The target is hydroxyisourate hydrolase: MNAGISIHVVDVATGKVAEGLTVSVERLKDGNRELTCAGQIAANGLFAELADHSEMFEPGQYEVCLDVADFYRAQGIQLPQVPFLDVLVYRFGLDDPQQHYHLPFKLTAWGLSCFRGGA

The starting antibody Fv, numbered sequentially along each chain: VH: QVQLVQSGAEVKKPGASVKVSCKASGYTFTKSIINWVRQATGQGLEWMGWMLIGTGSTGYAQKFQGRVTMTRNTSISTAYMELSSLRSEDTAVYYCARADAGTPTGTYLVMDVWGQGTTVTVSS VL: QSVLTQPPSVSAAPGQKVTISCSGSSSDVNLDYAYWYQQLPGTAPKLLIYSVNKRASGIPDRFSGSKSGTSATLGITGLQTGDEADYYCGTRERKNSFNAVFGGGTKLTVL

Predicted starting complex, target first:
């Protein structure tokens, strides 16, 4: 597994990958946020944009942002006016940029599971 | 003072390509997103796509996918938009615009600084 | 045809107020991120309002924004002849929040 970050997303309510879900990765540095990459979950469930940018991650604090409410509303699913999950933010630390950090998200409109996967 | 200065007007024949440049100054170019927006005479604004300058990552509007290529040269703080297979319908003013990249999710498309525009005329 | 609908024109007298509406289907657009641009004749667009109701730097407080349901609204009070311009709303698409979409524009005439 190459160094860097990989992200995989499954919509648990359907058992299908969350194809089309918008994802962004931001670096937290010096009190600021810096967008590192953005794109959509591909048909294989991966955020393919990360493959082209694996060498750009330095040690530091990062956030993965998932546009969960937009994903479900774009499919015509009715959510509350104030959705339980809107933009889901997952903050993590990347200490050794030579390691691989896999983030497997399992989600619904009402919850998530994610913890660092295998290198 | 933050500025985006674009290349001059272009006249092209159908089937040709055009490449418009957008030179940035007054801010850290690599910490920004550059959007491209066009406007035909008497028409509305049409978003073409964006580039995250630091990584070179792009997102293109569906209408232009396969015809548009956005690039940059960070050593001279310049972004480029190339549109190929030109048609008369591509006659428009083309703008580059900086999005405020230092803010949280949801502001990446808020274009706070615009170039002066580049008129591209496609005629036979 | 844009997924965001604006009236093609509005008019009002100097000193009066005007509102410009912008609407779209909630499955197509997320108006929590609505923004507004002013375009004076022959010039590039200028950002007025972002994130529904936040004014861009240097924009006077007679320009305001709001949202209700599937509609965003630009309000202009104390109209001046210099406000005569085209006004565009925009937002992000639901299916990809890094895709912008603009309304068709509203021509404001100050009579």
């Amino acid at each position: 597994m190459n160094a860097g970050i990989s992200i995989h997303v499954v919509d648990v309510a359907t058992g299908k990958v969350a194809e089309g879900l918008t994802v962004s990765v931001e670096r937290l540095k010096d009190g600021n946020r810096e967008l590192t990459c953005a794109g959509q979950i591909a048909a294989n469930g991966l955020f393919a944009e990360l493959a082209d940018h694996s060498e750009m991650f330095e040690p530091g604090q990062y956030e993965v942002c998932l546009d969960v409410a937009d994903f479900y509303r774009a499919q015509g699913i009715q959510l509350p006016q104030v959705p339980f999950l809107d933009v889901l933010v997952y903050r993590f630390g990347l200490d050794d940029p030579q390691q691989h950090y896999h983030l497997p998200f399992k989600l619904t409109a009402w919850g998530l599971s994610c913890f660092r996967g295998g290198a | 003072q933050v500025q985006l200065v674009q290349s001059g007007a272009e006249v092209k024949k159908p089937g040709a390509s055009v490449k418009v440049s957008c030179k940035a100054s007054g801010y850290t170019f690599t910490k920004s997103i550059i959007n491209w927006v066009r406007q035909a005479t008497g028409q509305g604004l049409e978003w073409m796509g964006w580039m995250l300058i630091g990584t070179g990552s792009t997102g293109y509007a569906q209408k232009f996918q396969g015809r548009v290529t956005m690039t940059r040269n960070t050593s001279i703080s310049t972004a480029y938009m190339e549109l190929s297979s030109l048609r008369s319908e591509d006659t428009a003013v083309y703008y580059c615009a900086r999005a405020d990249a230092g803010t949280p999710t949801g502001t990446y498309l808020v274009m706070d600084v615009w170039g002066q525009g580049t008129t591209v005329t496609v005629s036979s | 045809q844009s997924v965001l609908t604006q009236p093609p024109s509005v008019s009002a007298a100097p000193g009066q107020k005007v509102t410009i509406s912008c609407s779209g289907s909630s499955s197509d657009v997320n108006l929590d991120y609505a923004y507004w641009y002013q375009q004076l004749p022959g010039t590039a667009p200028k950002l007025l309002i972002y994130s529904v109701n936040k004014r861009a730097s240097g924009i006077p407080d007679r320009f305001s924004g709001s949202k209700s349901g599937t509609s965003a609204t630009l309000g202009i009070t104390g109209l001046q002849t210099g406000d005569e311009a085209d006004y565009y709303c925009g937002t992000r698409e639901r299916k990809n929040s890094f895709n912008a979409v603009f309304g068709g524009g509203t021509k404001l005439t100050v009579l």

All structures, and all verdicts on whether an edit helps or harms binding, are computed rather than measured.

## Mutant 1

With heavy T105S and light S97P, predicted binding deteriorates sharply from the starting baseline. Heavy T105 only grazes the target, whereas light S97 hydrogen-bonds to target D67 and, through its backbone, to target T22. Proline lacks both a hydroxyl and a backbone NH, making it the likelier cause, but the mutant has no reliable pose to confirm this.

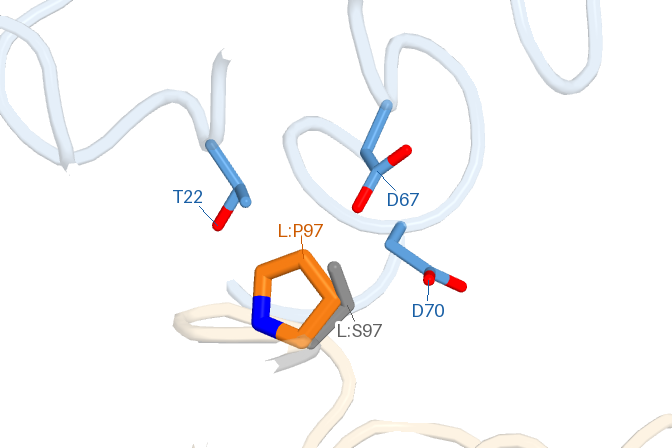
Light S97P laid onto the baseline pose by target T22, D67 and D70, with the old side chain gray, the new orange and target residues blue. Dashes in these pictures mark polar contacts in a single prediction; the text counts only contacts that most of the models share.

## Mutant 2

Should the binder carry heavy L52F and light R94K, its affinity is expected to fall steeply. Heavy L52 rests against target L35 and T36, and light R94 forms a salt bridge with target D70. Phenylalanine may be too bulky, and lysine may pair less well than arginine, but the complex is too uncertain to tell.

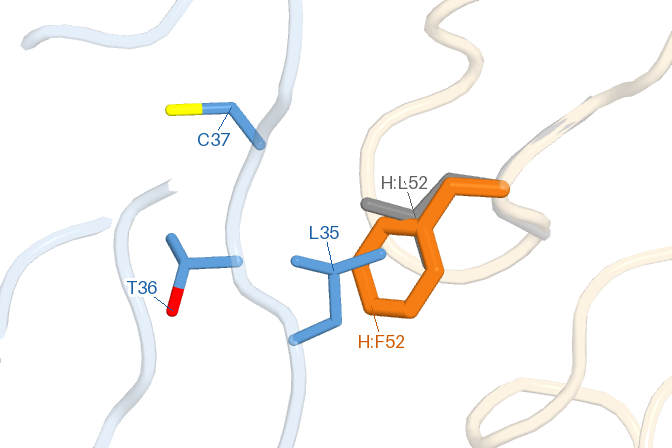
Heavy L52F laid onto the baseline pose by target L35, T36 and C37.

## Mutant 3

The variant with heavy L52I and light S97R is a stronger predicted binder than the baseline. Isoleucine keeps the contacts with target L35 and T36 and adds target C37. Arginine trades serine's hydrogen bonds for packing and a salt bridge with target D67, while the heavy T58 backbone gains a hydrogen bond to target E49. Better shape fit and charge pairing may both contribute. Both edits enter the baseline.

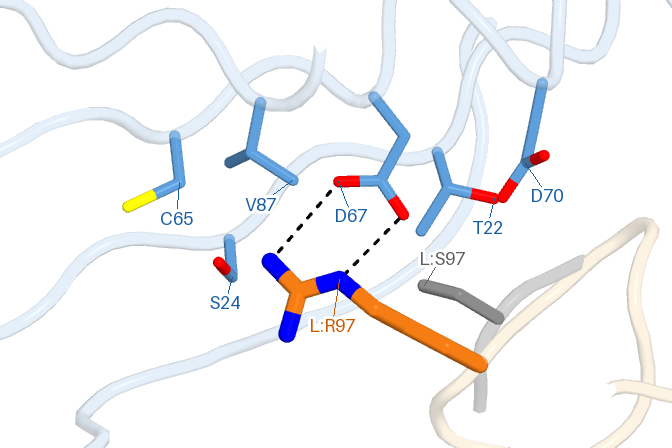
Light S97R with target T22, S24, D67 and D70.

## Mutant 4

Heavy Y108H and light N96T greatly reduce modelled affinity. Histidine keeps neither tyrosine's hydrogen bond to target E26 nor its packing against target L35. Threonine only brushes target Q40, which also loses its bond to the light K95 backbone. Both chains give up contacts, so either edit could be responsible.

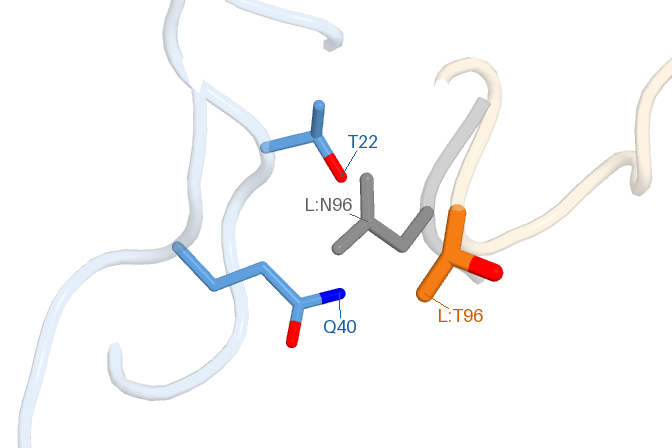
Light N96T with target T22 and Q40.

## Mutant 5

For heavy S57I and heavy T103R, predicted binding stays about level, and neither edit is kept. Isoleucine reaches target H53, but the hydrogen bonds from heavy 57 and 58 to target E49 disappear, plausibly an even trade. Arginine, like the threonine it replaces, only skims target R33.

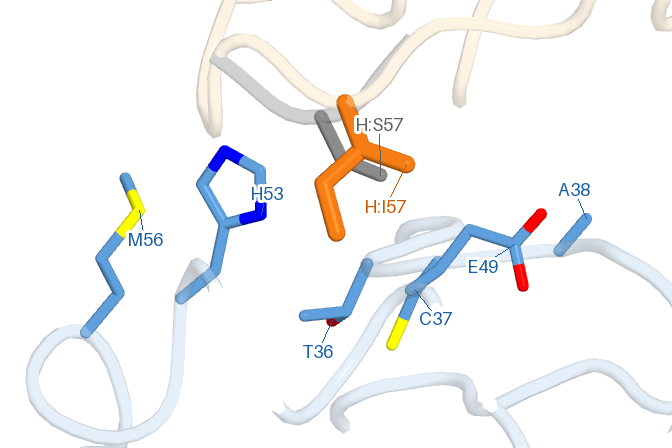
Heavy S57I with target C37, E49 and H53.

## Mutant 6

Bearing heavy A101W and heavy Y108W, the binder is predicted to bind far less strongly. In the baseline, heavy A101 bonds backbone to backbone with target L35, which heavy Y108 also contacts. Two indole rings could overcrowd this spot, although no dependable pose is available to check.

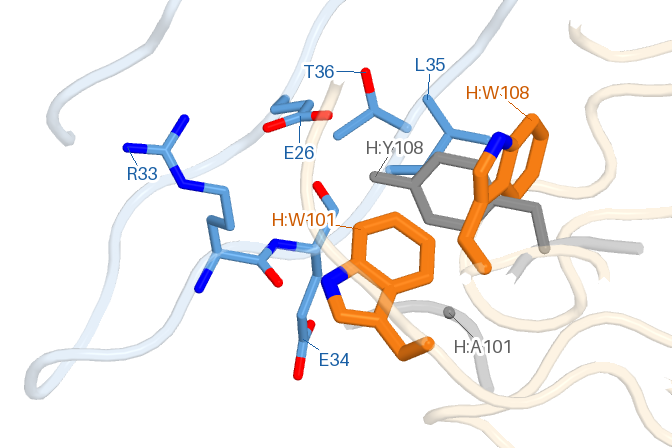
Heavy A101W and Y108W laid onto the baseline pose by target E26, E34 and L35.

## Mutant 7

With light R94K and light R97P, computed binding deteriorates severely. The baseline arginines lie against target D70 and D67 respectively, and the mutant cannot be placed with confidence. Proline cannot form the salt bridge to target D67 and may distort the loop, but its effect is not separable from lysine's.

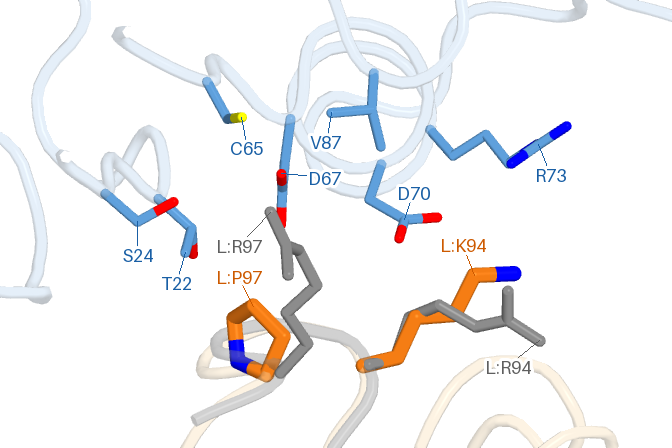
Light R97P and R94K laid onto the baseline pose by target D67, D70 and R73.

## Mutant 8

Should the binder carry heavy T55S and heavy G102E, its affinity is predicted to rise. Serine keeps its hold on target T36, leaves target M56 and gains a backbone hydrogen bond to target H53. Glutamate packs against target N32 and E34, where glycine made little contact, and heavy Y108 adds contacts with target E26 and the R33 backbone. The closer fit may outweigh repulsion from target E34. Both edits are carried forward.

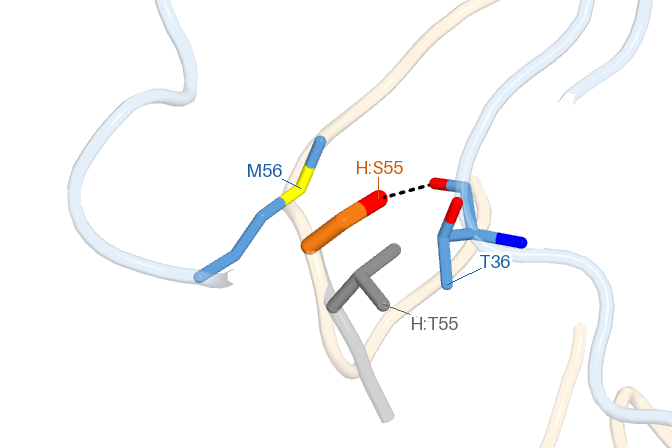
Heavy T55S with target T36 and M56.

## Mutant 9

The variant with heavy S57G and heavy Y108H is a weaker predicted binder than the baseline. Glycine gives up packing against target C37 and E49, and the neighboring heavy S55 and T58 lose backbone hydrogen bonds. Histidine again makes no lasting contact, perhaps because it cannot reach as far as tyrosine.

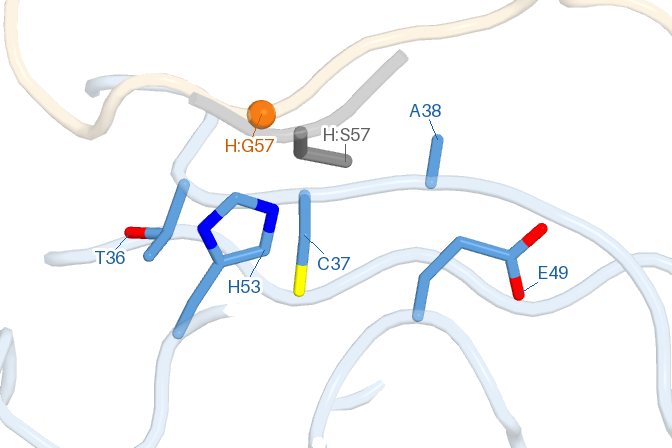
Heavy S57G with target T36, C37 and E49.

## Mutant 10

Heavy S57Q and heavy T58Y are roughly neutral for modelled affinity, so the baseline stands. The longer glutamine reaches target H53 and hydrogen-bonds to the target A38 backbone, while heavy 58 loses its backbone bond to target E49. Farther away, light R94 gains a salt bridge and heavy Y108 loses a hydrogen bond. The changes appear to cancel.

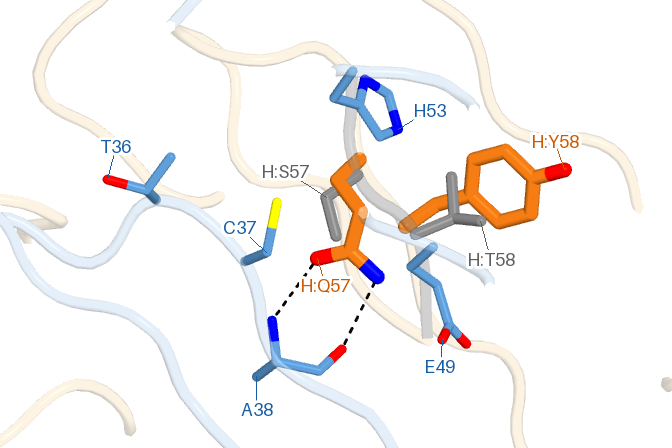
Heavy S57Q and T58Y with target A38, E49 and H53.

## Mutant 11

For heavy E102D and heavy T105V, predicted binding goes down. Aspartate still packs against target N32 and E34 and even adds a hydrogen bond to the former, while valine loses only a glancing contact with target R33. The contacts do not explain the decline.

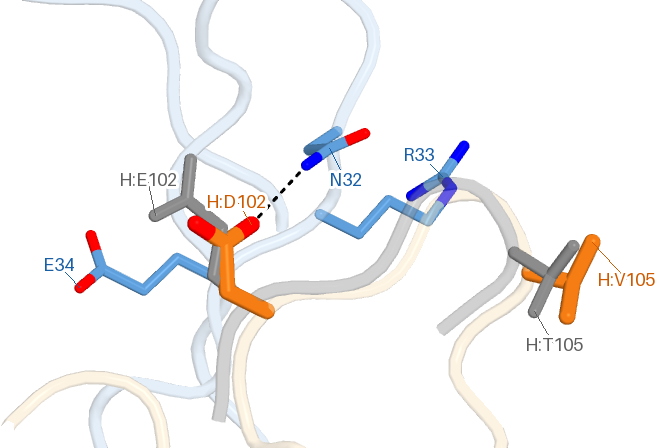
Heavy E102D and T105V with target N32, R33 and E34.

## Mutant 12

Bearing light R94H and light R97K, the binder is expected to bind less strongly. Histidine scarcely reaches target D70, and lysine keeps the salt bridge to target D67 without arginine's packing. Backbone bonds to target Q40 and E49 also disappear. Charge alone may not be enough at this acidic patch.

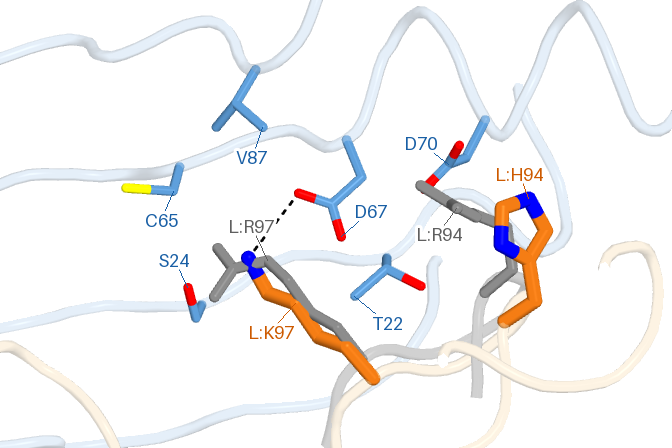
Light R97K and R94H with target D67 and D70.

## Mutant 13

With heavy S55T and heavy D100P, predicted binding improves on the baseline. The restored threonine makes the same contacts as serine, and heavy I52 regains packing against target T36. Heavy 100 has no stable target contact before or after. Proline might stiffen CDR-H3 or help by removing a negative charge, but the contacts establish neither. Both edits are kept.

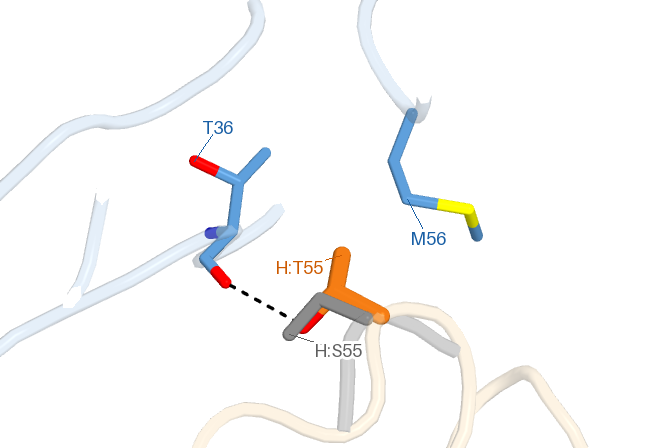
Heavy S55T with target T36 and M56.

## Mutant 14

Should the binder carry heavy W50N and heavy S57F, its modelled affinity holds about steady. Asparagine loses tryptophan's contact with target A38, and heavy T55 and T58 lose backbone bonds. Phenylalanine drops serine's hydrogen bond but spreads across target C37, A38, F47, E49 and H53, which may compensate. Neither edit is kept.

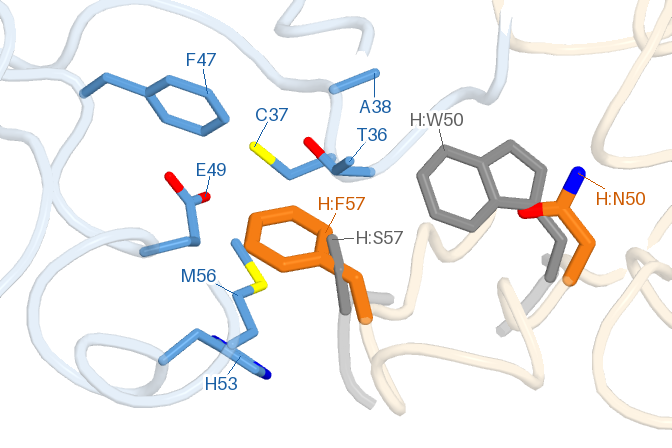
Heavy S57F and W50N with target A38, F47, E49 and H53.

## Mutant 15

The variant with heavy T103S and heavy Y108L is a much weaker predicted binder. Serine loses threonine's backbone pairing with target R33. Leucine, lacking both ring and hydroxyl, forfeits the bonds to target E26 and R33 and barely meets target L35. Heavy E102 also loses a hydrogen bond to target N32, suggesting that the loop loosens.

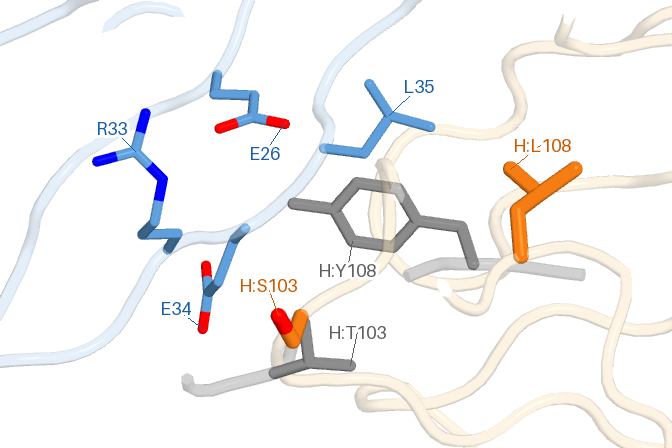
Heavy Y108L and T103S with target E26, R33 and L35.

## Mutant 16

Heavy I52T and heavy Y108F greatly reduce computed affinity. Threonine bonds to the target T36 backbone but stops packing against target T36 and C37. Phenylalanine still lies against the target, yet cannot hydrogen-bond to target E26 or R33. This suggests a role for tyrosine's hydroxyl, though the packing lost at heavy 52 may matter too.

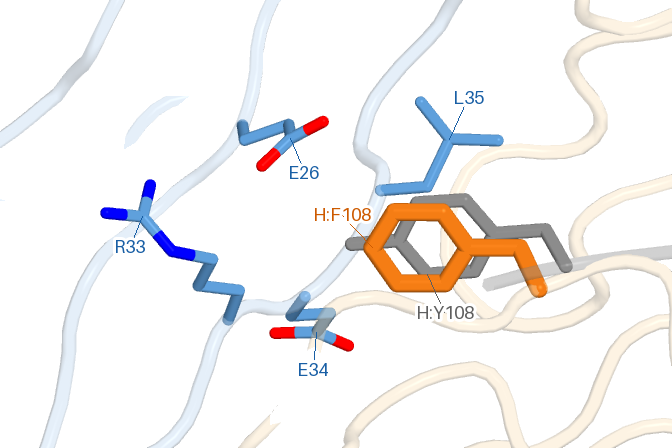
Heavy Y108F with target E26, R33, E34 and L35.

## What the predictions favor

The best design is mutant 13, predicted to bind far better than the start through the net edits heavy L52I, D100P and G102E and light S97R: VH: QVQLVQSGAEVKKPGASVKVSCKASGYTFTKSIINWVRQATGQGLEWMGWMIIGTGSTGYAQKFQGRVTMTRNTSISTAYMELSSLRSEDTAVYYCARAPAETPTGTYLVMDVWGQGTTVTVSS VL: QSVLTQPPSVSAAPGQKVTISCSGSSSDVNLDYAYWYQQLPGTAPKLLIYSVNKRASGIPDRFSGSKSGTSATLGITGLQTGDEADYYCGTRERKNRFNAVFGGGTKLTVL

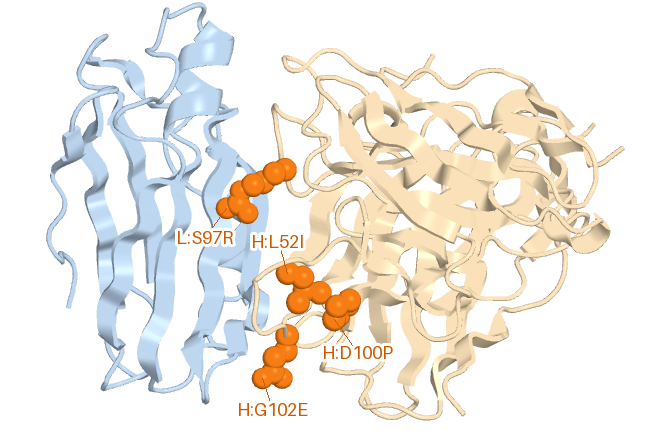
The final complex, with the target pale blue, the binder pale orange and side chains that differ from the start as orange spheres.

In CDR-H3, the predictions favor tyrosine at heavy 108, with its ring against target L35 and hydrogen bonds to target E26 and R33. Every mutant replacing it fares worse, though each has a second edit. Heavy A101 and T103 pair with the target backbone at L35 and R33, and heavy P100 and E102 are favored in combination.

In CDR-H2, the preferred fit has a branched hydrophobic isoleucine at heavy 52 along target L35 to C37, and a small hydroxyl side chain at heavy 55. Heavy 57 looks the most permissive, accepting isoleucine, glutamine or phenylalanine in paired edits without net gain.

In CDR-L3, the predictions favor arginines at light 94 and 97, facing target D70 and D67, alongside light N96 against target Q40 and aromatic light F98 over target T22, S24, L35 and A38. On the evidence of paired edits, they argue against proline at light 97, shorter replacements for those arginines, glycine at heavy 57, bulky aromatics at heavy 52 or 101, and giving up heavy Y108.